Student: The target is a PIN domain-containing protein from Campylobacterota.

Target sequence: MMIKKLFFDANIILDMIDSDRGNVQKARELVYKALMKDIVLYTSCDILSNVYYVGRKKLEKSILVEEMLRILEIFDIVAIDKSLAYNALLENKIHLPLDFEDLLQSQCAMVSECDLIVTNDKKFAKAKVKHLSLDEALRTI

Starting nanobody, numbered sequentially: EVQLVESGGGLVQAGESLRLSCAASGSISRPVETGWYRQPPGKQREGVAAIFDESLLIYAESVKGRFAISKANAKNTVYLQMNSLRPEDTAVYYCKVRVEGKNYWGQGTQVTVSS

Folding the sequences together gives this model.
């Protein structure tokens, strides 16, 4: 399988910027390996808000803002319009126990045509786009 | 606008060394990546060595221990020291800078390693 596009969830992005989480080296390694192979990296606007509020609990604001600017240097951002949000809600209506944020991220990965979603969350909702852990993604690219 | 000019390529014998230079012109504000890529004959371009976030050095496995990337900020120049060269290192070598969400590439410099 030739991988051209990866979607990162909020926890993987937080792993990149917060050394206390224990995965910073692996997360940065995945990003830099992907860039060296011309793989396009995606995340979504809602993940940026989540990253800010979670990250503010652990990082000084000036440091966090700088790190988030670097995320924008690295990642393309998937816009969330009405159609994308509506489709995520329709999916959640059918599968009520699933996490809405996971379904929203899956919709973002699908419309941007990402090959894989990178997440360490085993509870990540079953999505049409395949998901891999950070370790699995490192072995695959 | 960033412009990159490589120099230092040439024809050498296996086991010899070359040092590539990449001079950058224009305004560069803390690039995400500064590095070297190469395109061997008939193959796709591949990453060789890079400096990420001004501090993290990453090398392709095939060049670890033989190549060293370094940077002279005062000269706005990045270098690739290539030691113990092998015929499989024969390629066009490109300088790359990623800054403000854009990739900038040099024109390339030919390195040919004969046996």
């Amino acid at each position: 399988m030739m991988i051209k596009k990866l979607f990162f969830d909020a926890n993987i992005i937080l792993d990149m910027i917060d050394s206390d989480r224990g995965n910073v080296q692996k997360a940065r390694e995945l990003v830099y390996k992907a860039l060296m192979k011309d793989i396009v990296l995606y995340t979504s606007c809602d993940i940026l808000s989540n990253v800010y509020y979670v990250g503010r609990k652990k990082l000084e604001k000036s440091i966090l803002v700088e790190e988030m600017l670097r995320i924008l240097e690295i990642f393309d951002i998937v816009a969330i319009d009405k159609s994308l949000a509506y489709n995520a809600l329709l999916e959640n209506k059918i599968h009520l126990p699933l996490d809405f944020e996971d379904l929203l991220q899956s919709q973002c990965a699908m419309v941007s045509e990402c090959d894989l979603i990178v997440t360490n969350d085993k509870k990540f909702a079953k999505a049409k786009v395949k998901h891999l852990s950070l370790d699995e993604a490192l072995r695959t690219i | 606008e960033v412009q990159l000019v490589e120099s230092g390529g040439g024809l050498v014998q296996a086991g010899e060394s070359l040092r590539l230079s990449c001079a950058a012109s224009g305004s560069i504000s803390r690039p995400v990546e500064t590095g070297w890529y190469r395109q061997p004959p008939g193959k796709q371009r591949e990453g060789v060595a890079a400096i990420f976030d001004e501090s993290l050095l990453i090398y392709a496995e095939s060049v670890k221990g033989r190549f060293a990337i370094s940077k002279a900020n005062a000269k706005n120049t990045v270098y690739l020291q290539m030691n113990s060269l092998r015929p499989e290192d024969t390629a066009v070598y490109y300088c790359k800078v990623r800054v403000e969400g854009k990739n900038y590439w040099g024109q390339g410099t030919q390195v040919t390693v004969s046996s």

Tutor: All structures and binding effects here come from a prediction model, not from laboratory tests.

Student: The first trial mutates the binder's E to L at position 33 and D to N at position 53. Does it attach better?

Tutor: No, it is predicted to attach about as before, so the starting design stays. L33 rests against target L35, which E33 only grazes, but N53 gives up the aspartate's salt bridge to target R70 and hydrogen bond to target Y32. Gain and loss may cancel.

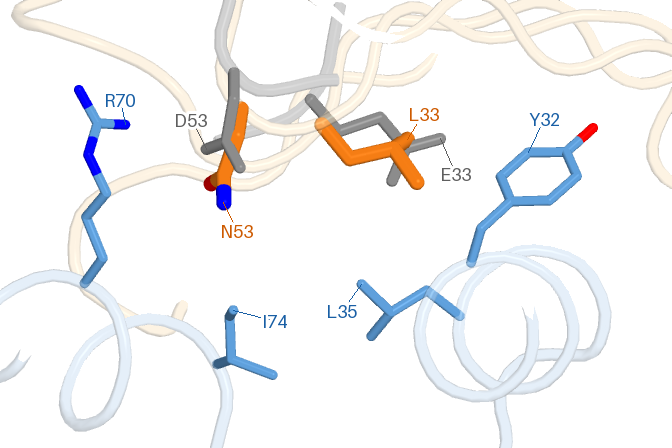
Positions 33 (E to L) and 53 (D to N) with target Y32, L35 and R70, old side chains in gray, new in orange and target in blue. Throughout, dashed lines are the polar contacts of just the one model drawn; the discussion ignores those that don't recur across predictions.

Student: Does L to K at position 56 make a weaker binder?

Tutor: Not weaker; stronger, in fact, by prediction, and it becomes the best design so far. Both leucine and lysine lie against target Y32 from this CDR2 position, so the contacts don't explain the gain.

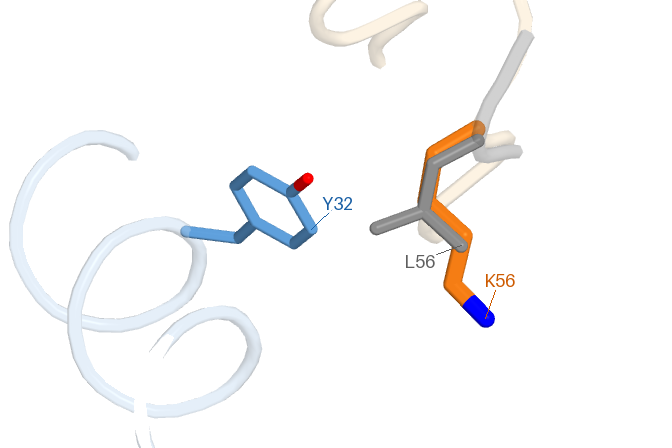
L to K at position 56, with target Y32.

Student: Would R to S at position 30, P to E at 31 and G to Q at 101 be a step backward?

Tutor: Yes, predicted binding worsens. In CDR3, Q101 adds contacts and hydrogen bonds with target L72 and E73. In CDR1, S30 removes a positive charge near target R70, and neither it nor E31 touches the target steadily. Perhaps losing the rigid proline unsettles that loop, but no mutation is isolated.

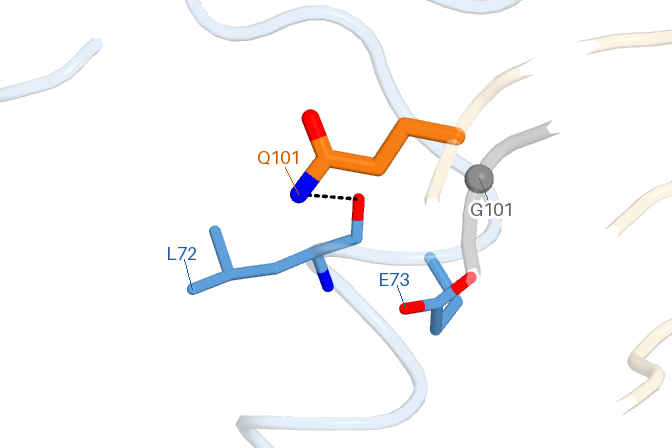
G to Q at position 101, with target L72 and E73.

Student: Classify D to E at position 53 with I to L at 58: enhancing, neutral or detrimental?

Tutor: Enhancing, in the model, and both carry forward. The longer E53 keeps the salt bridge to target R70 and lies against R70 and Y32, though the hydrogen bond to Y32 is absent here. L58 adds target K33 to isoleucine's contacts with Y32 and M36. Either CDR2 mutation could improve the fit.

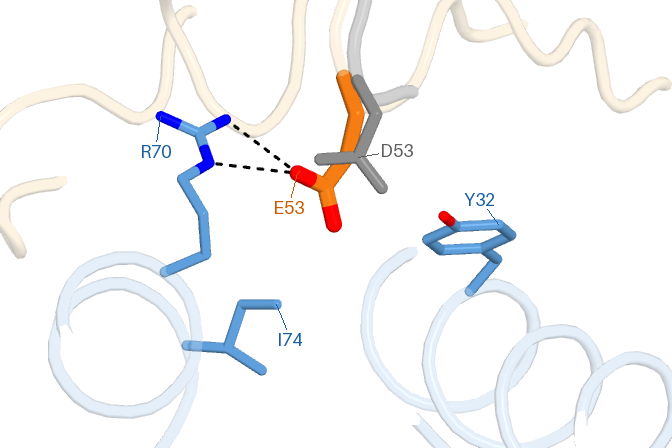
D to E at position 53, with target Y32, R70 and I74.

Student: How would you describe the impact of G to S at position 101?

Tutor: Predicted to be negligible, so glycine stays. Serine trades a backbone hydrogen bond with target E73 for a bond to the backbone of target L72, and binder R45 loses its salt bridge to target D38.

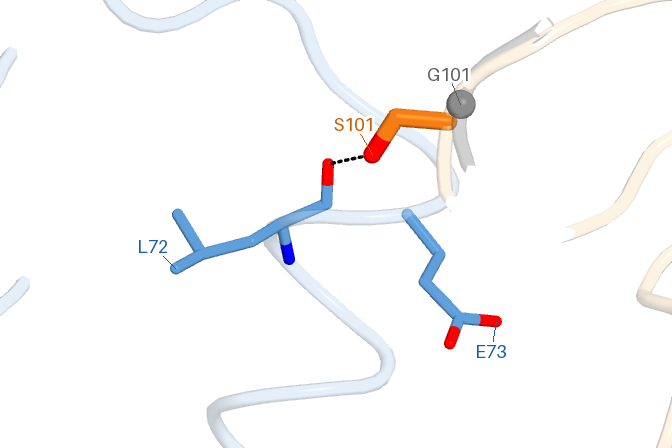
G to S at position 101, with target L72 and E73.

Student: Does the binder attach better with G to A at position 101?

Tutor: No, the prediction is about level with the best design so far, which stands. Alanine keeps the backbone bond to target E73 and adds a little contact with it, apparently too little to matter.

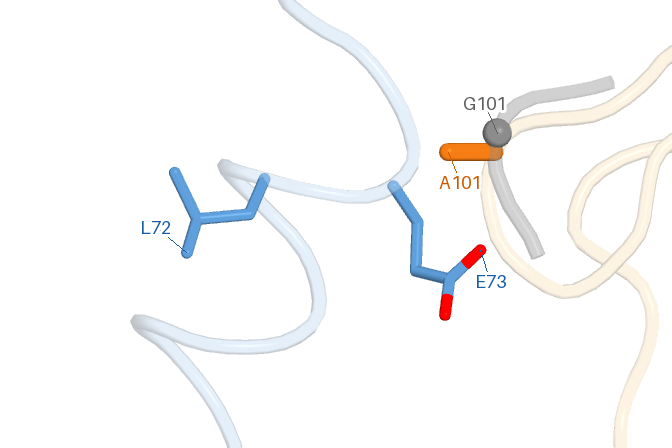
G to A at position 101, with target L72 and E73.

Student: Is the binder weaker with R to N at position 30, F to Y at 52 and L to S at 58?

Tutor: Yes, a weaker binder is predicted. N30 loses a backbone hydrogen bond to target R70. Y52, in CDR2, gains bonds to the backbone of target Y32 and M36 but loses phenylalanine's nonpolar contact with M36. Small, polar S58 only brushes M36, whereas leucine covers Y32, K33 and M36. The lost hydrophobic cover may outweigh the new bonds.

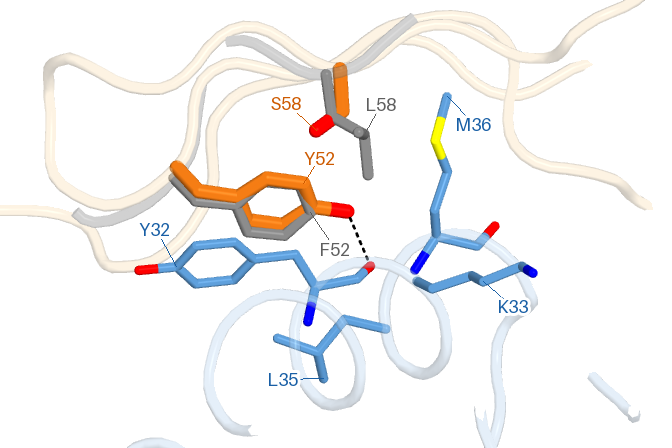
F to Y at position 52 and L to S at 58, with target Y32, K33, L35 and M36.

Student: Would V to I at position 32 and E to M at 33 be a step backward?

Tutor: No, a predicted step forward, giving a new best design so far. Binder I32 meets target E73 and I74 as valine does, while M33 settles against target L35, plausibly a better partner for that leucine than a charged glutamate. Framework residues Y37 and W105 also gain contact with target D38. The two CDR1 mutations can't be credited separately.

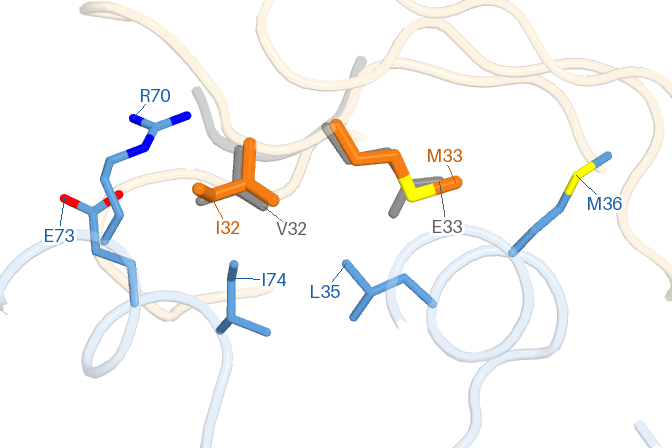
V to I at position 32 and E to M at 33, with target L35, E73 and I74.

Student: How do you classify R to N at position 30, F to L at 52 and R to L at 98?

Tutor: Strongly detrimental, as modelled. Phenylalanine spans target Y32, L35 and M36, but L52 reaches only Y32. In CDR3, L98 loses arginine's hydrogen bonds to the backbone of target E73 and I74 and only skims L35. N30 makes no lasting contact. The blame could lie with several of these.

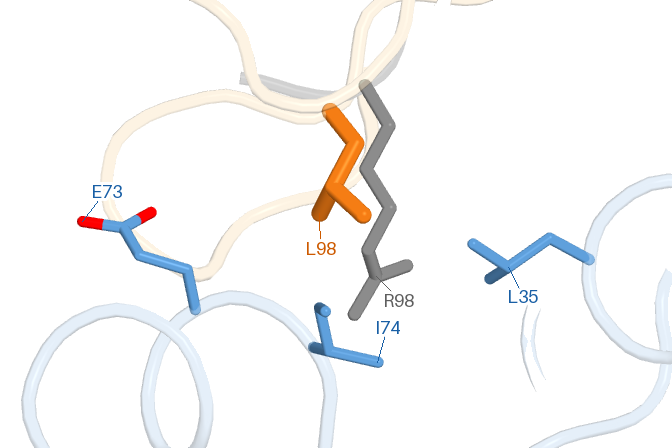
R to L at position 98, with target L35, E73 and I74.

Student: What is the impact of F to L at position 52 with E to R at 100?

Tutor: Negative, the prediction suggests. R100 gains a backbone hydrogen bond to target E73, but L52 again lets go of target L35 and M36. Leucine may be too small to replace the ring on this hydrophobic stretch of helix.

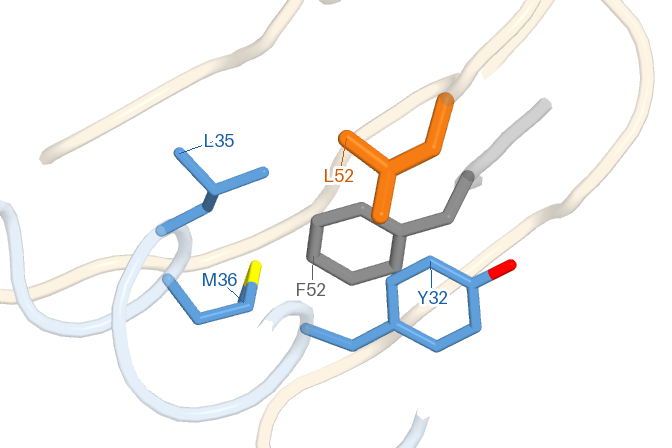
F to L at position 52, with target Y32, L35 and M36.

Student: Does it attach better with F to L at position 52 and K to T at 56?

Tutor: No, it is predicted to attach far less well. L52 keeps only target Y32, which the shorter T56 hardly reaches. Binder L58 also loses target K33, suggesting a looser grip across CDR2.

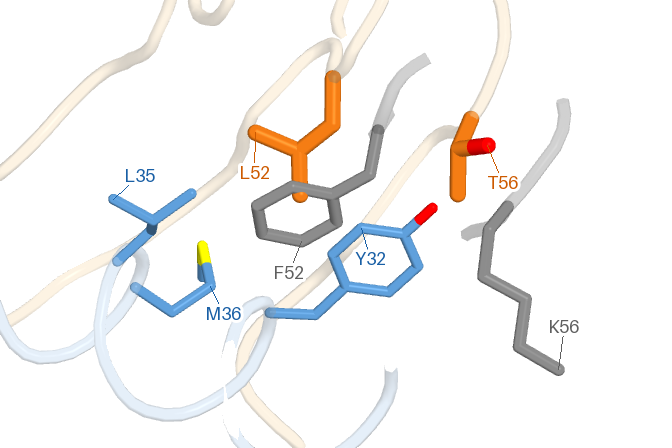
F to L at position 52 and K to T at 56, with target Y32, L35 and M36.

Student: Is it weaker with F to L at position 52, E to V at 53 and K to R at 96?

Tutor: Yes, much weaker in the model. R96 preserves lysine's salt bridge to target D38 and adds a bond to the backbone of target L35. But L52 is again left with just target Y32, and nonpolar V53 can form neither glutamate's salt bridge to R70 nor the hydrogen bond to Y32 that it makes in the best design so far.

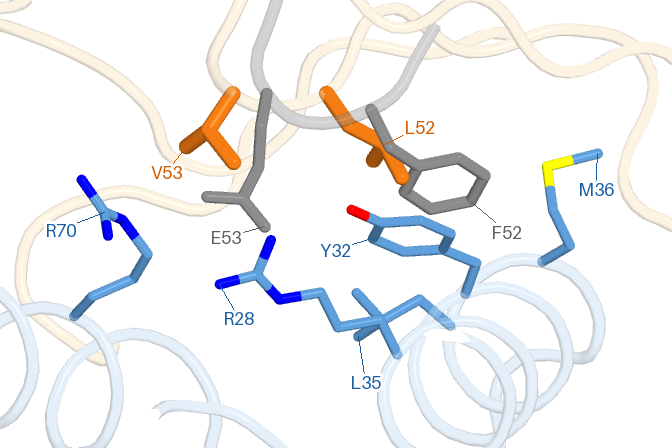
F to L at position 52 and E to V at 53, with target Y32, L35, M36 and R70.

Student: Would K to T at position 56, R to L at 98 and K to R at 102 be a step backward?

Tutor: No, a computed step forward, and this becomes the best design so far. T56 stays against target Y32. L98 keeps target L35 but loses the bonds to E73 and I74, and position 102 has no steady contact before or after. These contacts don't explain the gain. Still, T56 and L98 are tolerated here with F52 in place, which casts suspicion on L52 in their earlier trials.

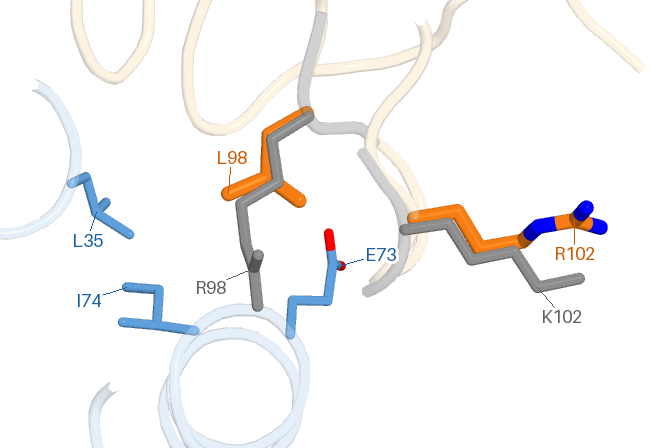
R to L at position 98 and K to R at 102, with target L35, E73 and I74.

Student: How do you classify F to L at position 52 with G to D at 101?

Tutor: Predicted to be strongly detrimental. The model finds no reliable placement for the binder, so no new contacts can be described. Losing the ring that meets target Y32 and L35 may contribute, as may putting an acid near target E73.

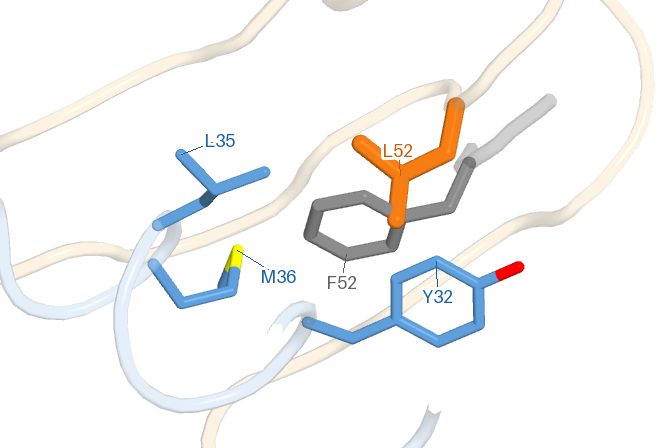
F to L at position 52, with target Y32, L35 and M36.

Student: What is the impact of F to V at position 52, E to Q at 53 and L to V at 58?

Tutor: Strongly negative, by prediction. Both valines touch only target Y32, so position 52 loses L35 and position 58 loses K33 and M36. Neutral Q53 hydrogen-bonds to target R70 and E73 but gives up the salt bridge and the bond to Y32. The new bonds apparently cannot offset these losses.

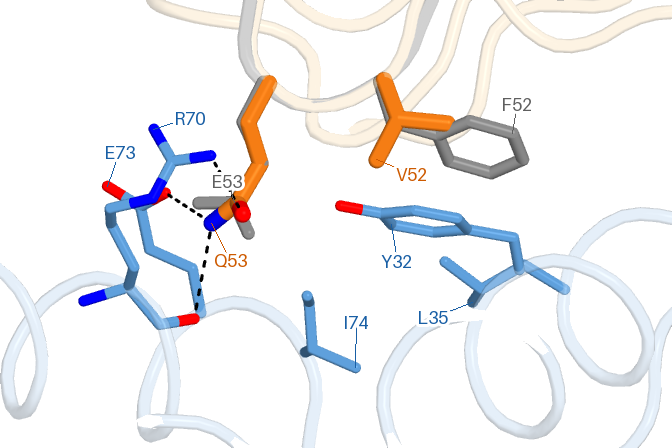
F to V at position 52 and E to Q at 53, with target Y32, L35, R70 and E73, the old binder laid onto the new pose.

Student: Does it attach better with I to T at position 32, F to L at 52 and L to D at 58?

Tutor: No, far less well, according to the model. Binder T32 hydrogen-bonds to target E73 but loses isoleucine's contact with R70. L52 loses target L35, and charged D58 scarcely meets Y32 and M36, a mostly nonpolar surface that probably suits it poorly.

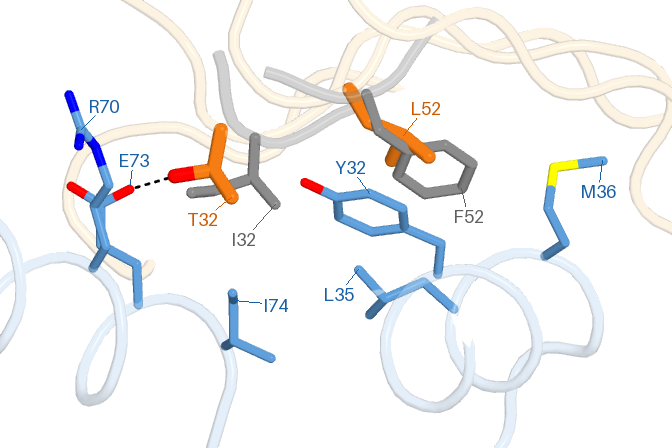
I to T at position 32 and F to L at 52, with target Y32, L35, E73 and I74.

Student: Which design is best overall, and what does this target want?

Tutor: The one from trial 13, predicted to bind far better than the start, with a confidently modelled interface. It carries I32, M33, E53, T56, L58, L98 and R102.

Final sequence: EVQLVESGGGLVQAGESLRLSCAASGSISRPIMTGWYRQPPGKQREGVAAIFEESTLLYAESVKGRFAISKANAKNTVYLQMNSLRPEDTAVYYCKVLVEGRNYWGQGTQVTVSS

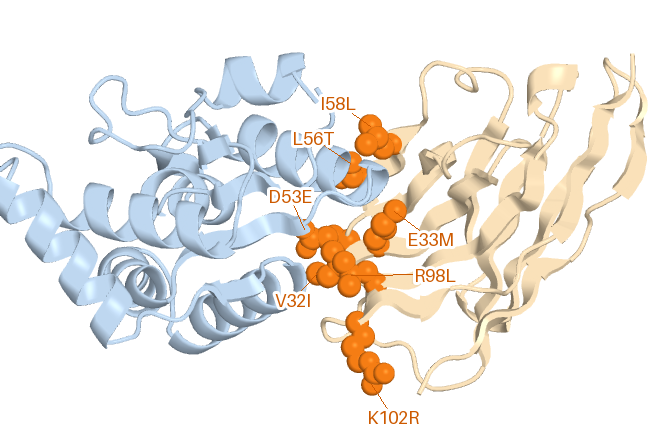
The final complex, target in pale blue and binder in pale orange, with side chains that differ from the start as orange spheres.

The predictions favor hydrophobic cover over target Y32, L35 and M36, from phenylalanine at binder position 52, leucine at 58 and framework Y37, with leucine tolerated at 98. They also favor a branched nonpolar residue at binder position 32 against target I74, an acid at 53 facing target R70, and a positive charge at 96 facing target D38. Position 56 accepts lysine or threonine, and alanine or serine at 101 adds nothing.

Avoid replacing F52 or making position 58 small or polar. Every such design fares worse in the predictions, even when it gains hydrogen bonds, though each also carries other mutations.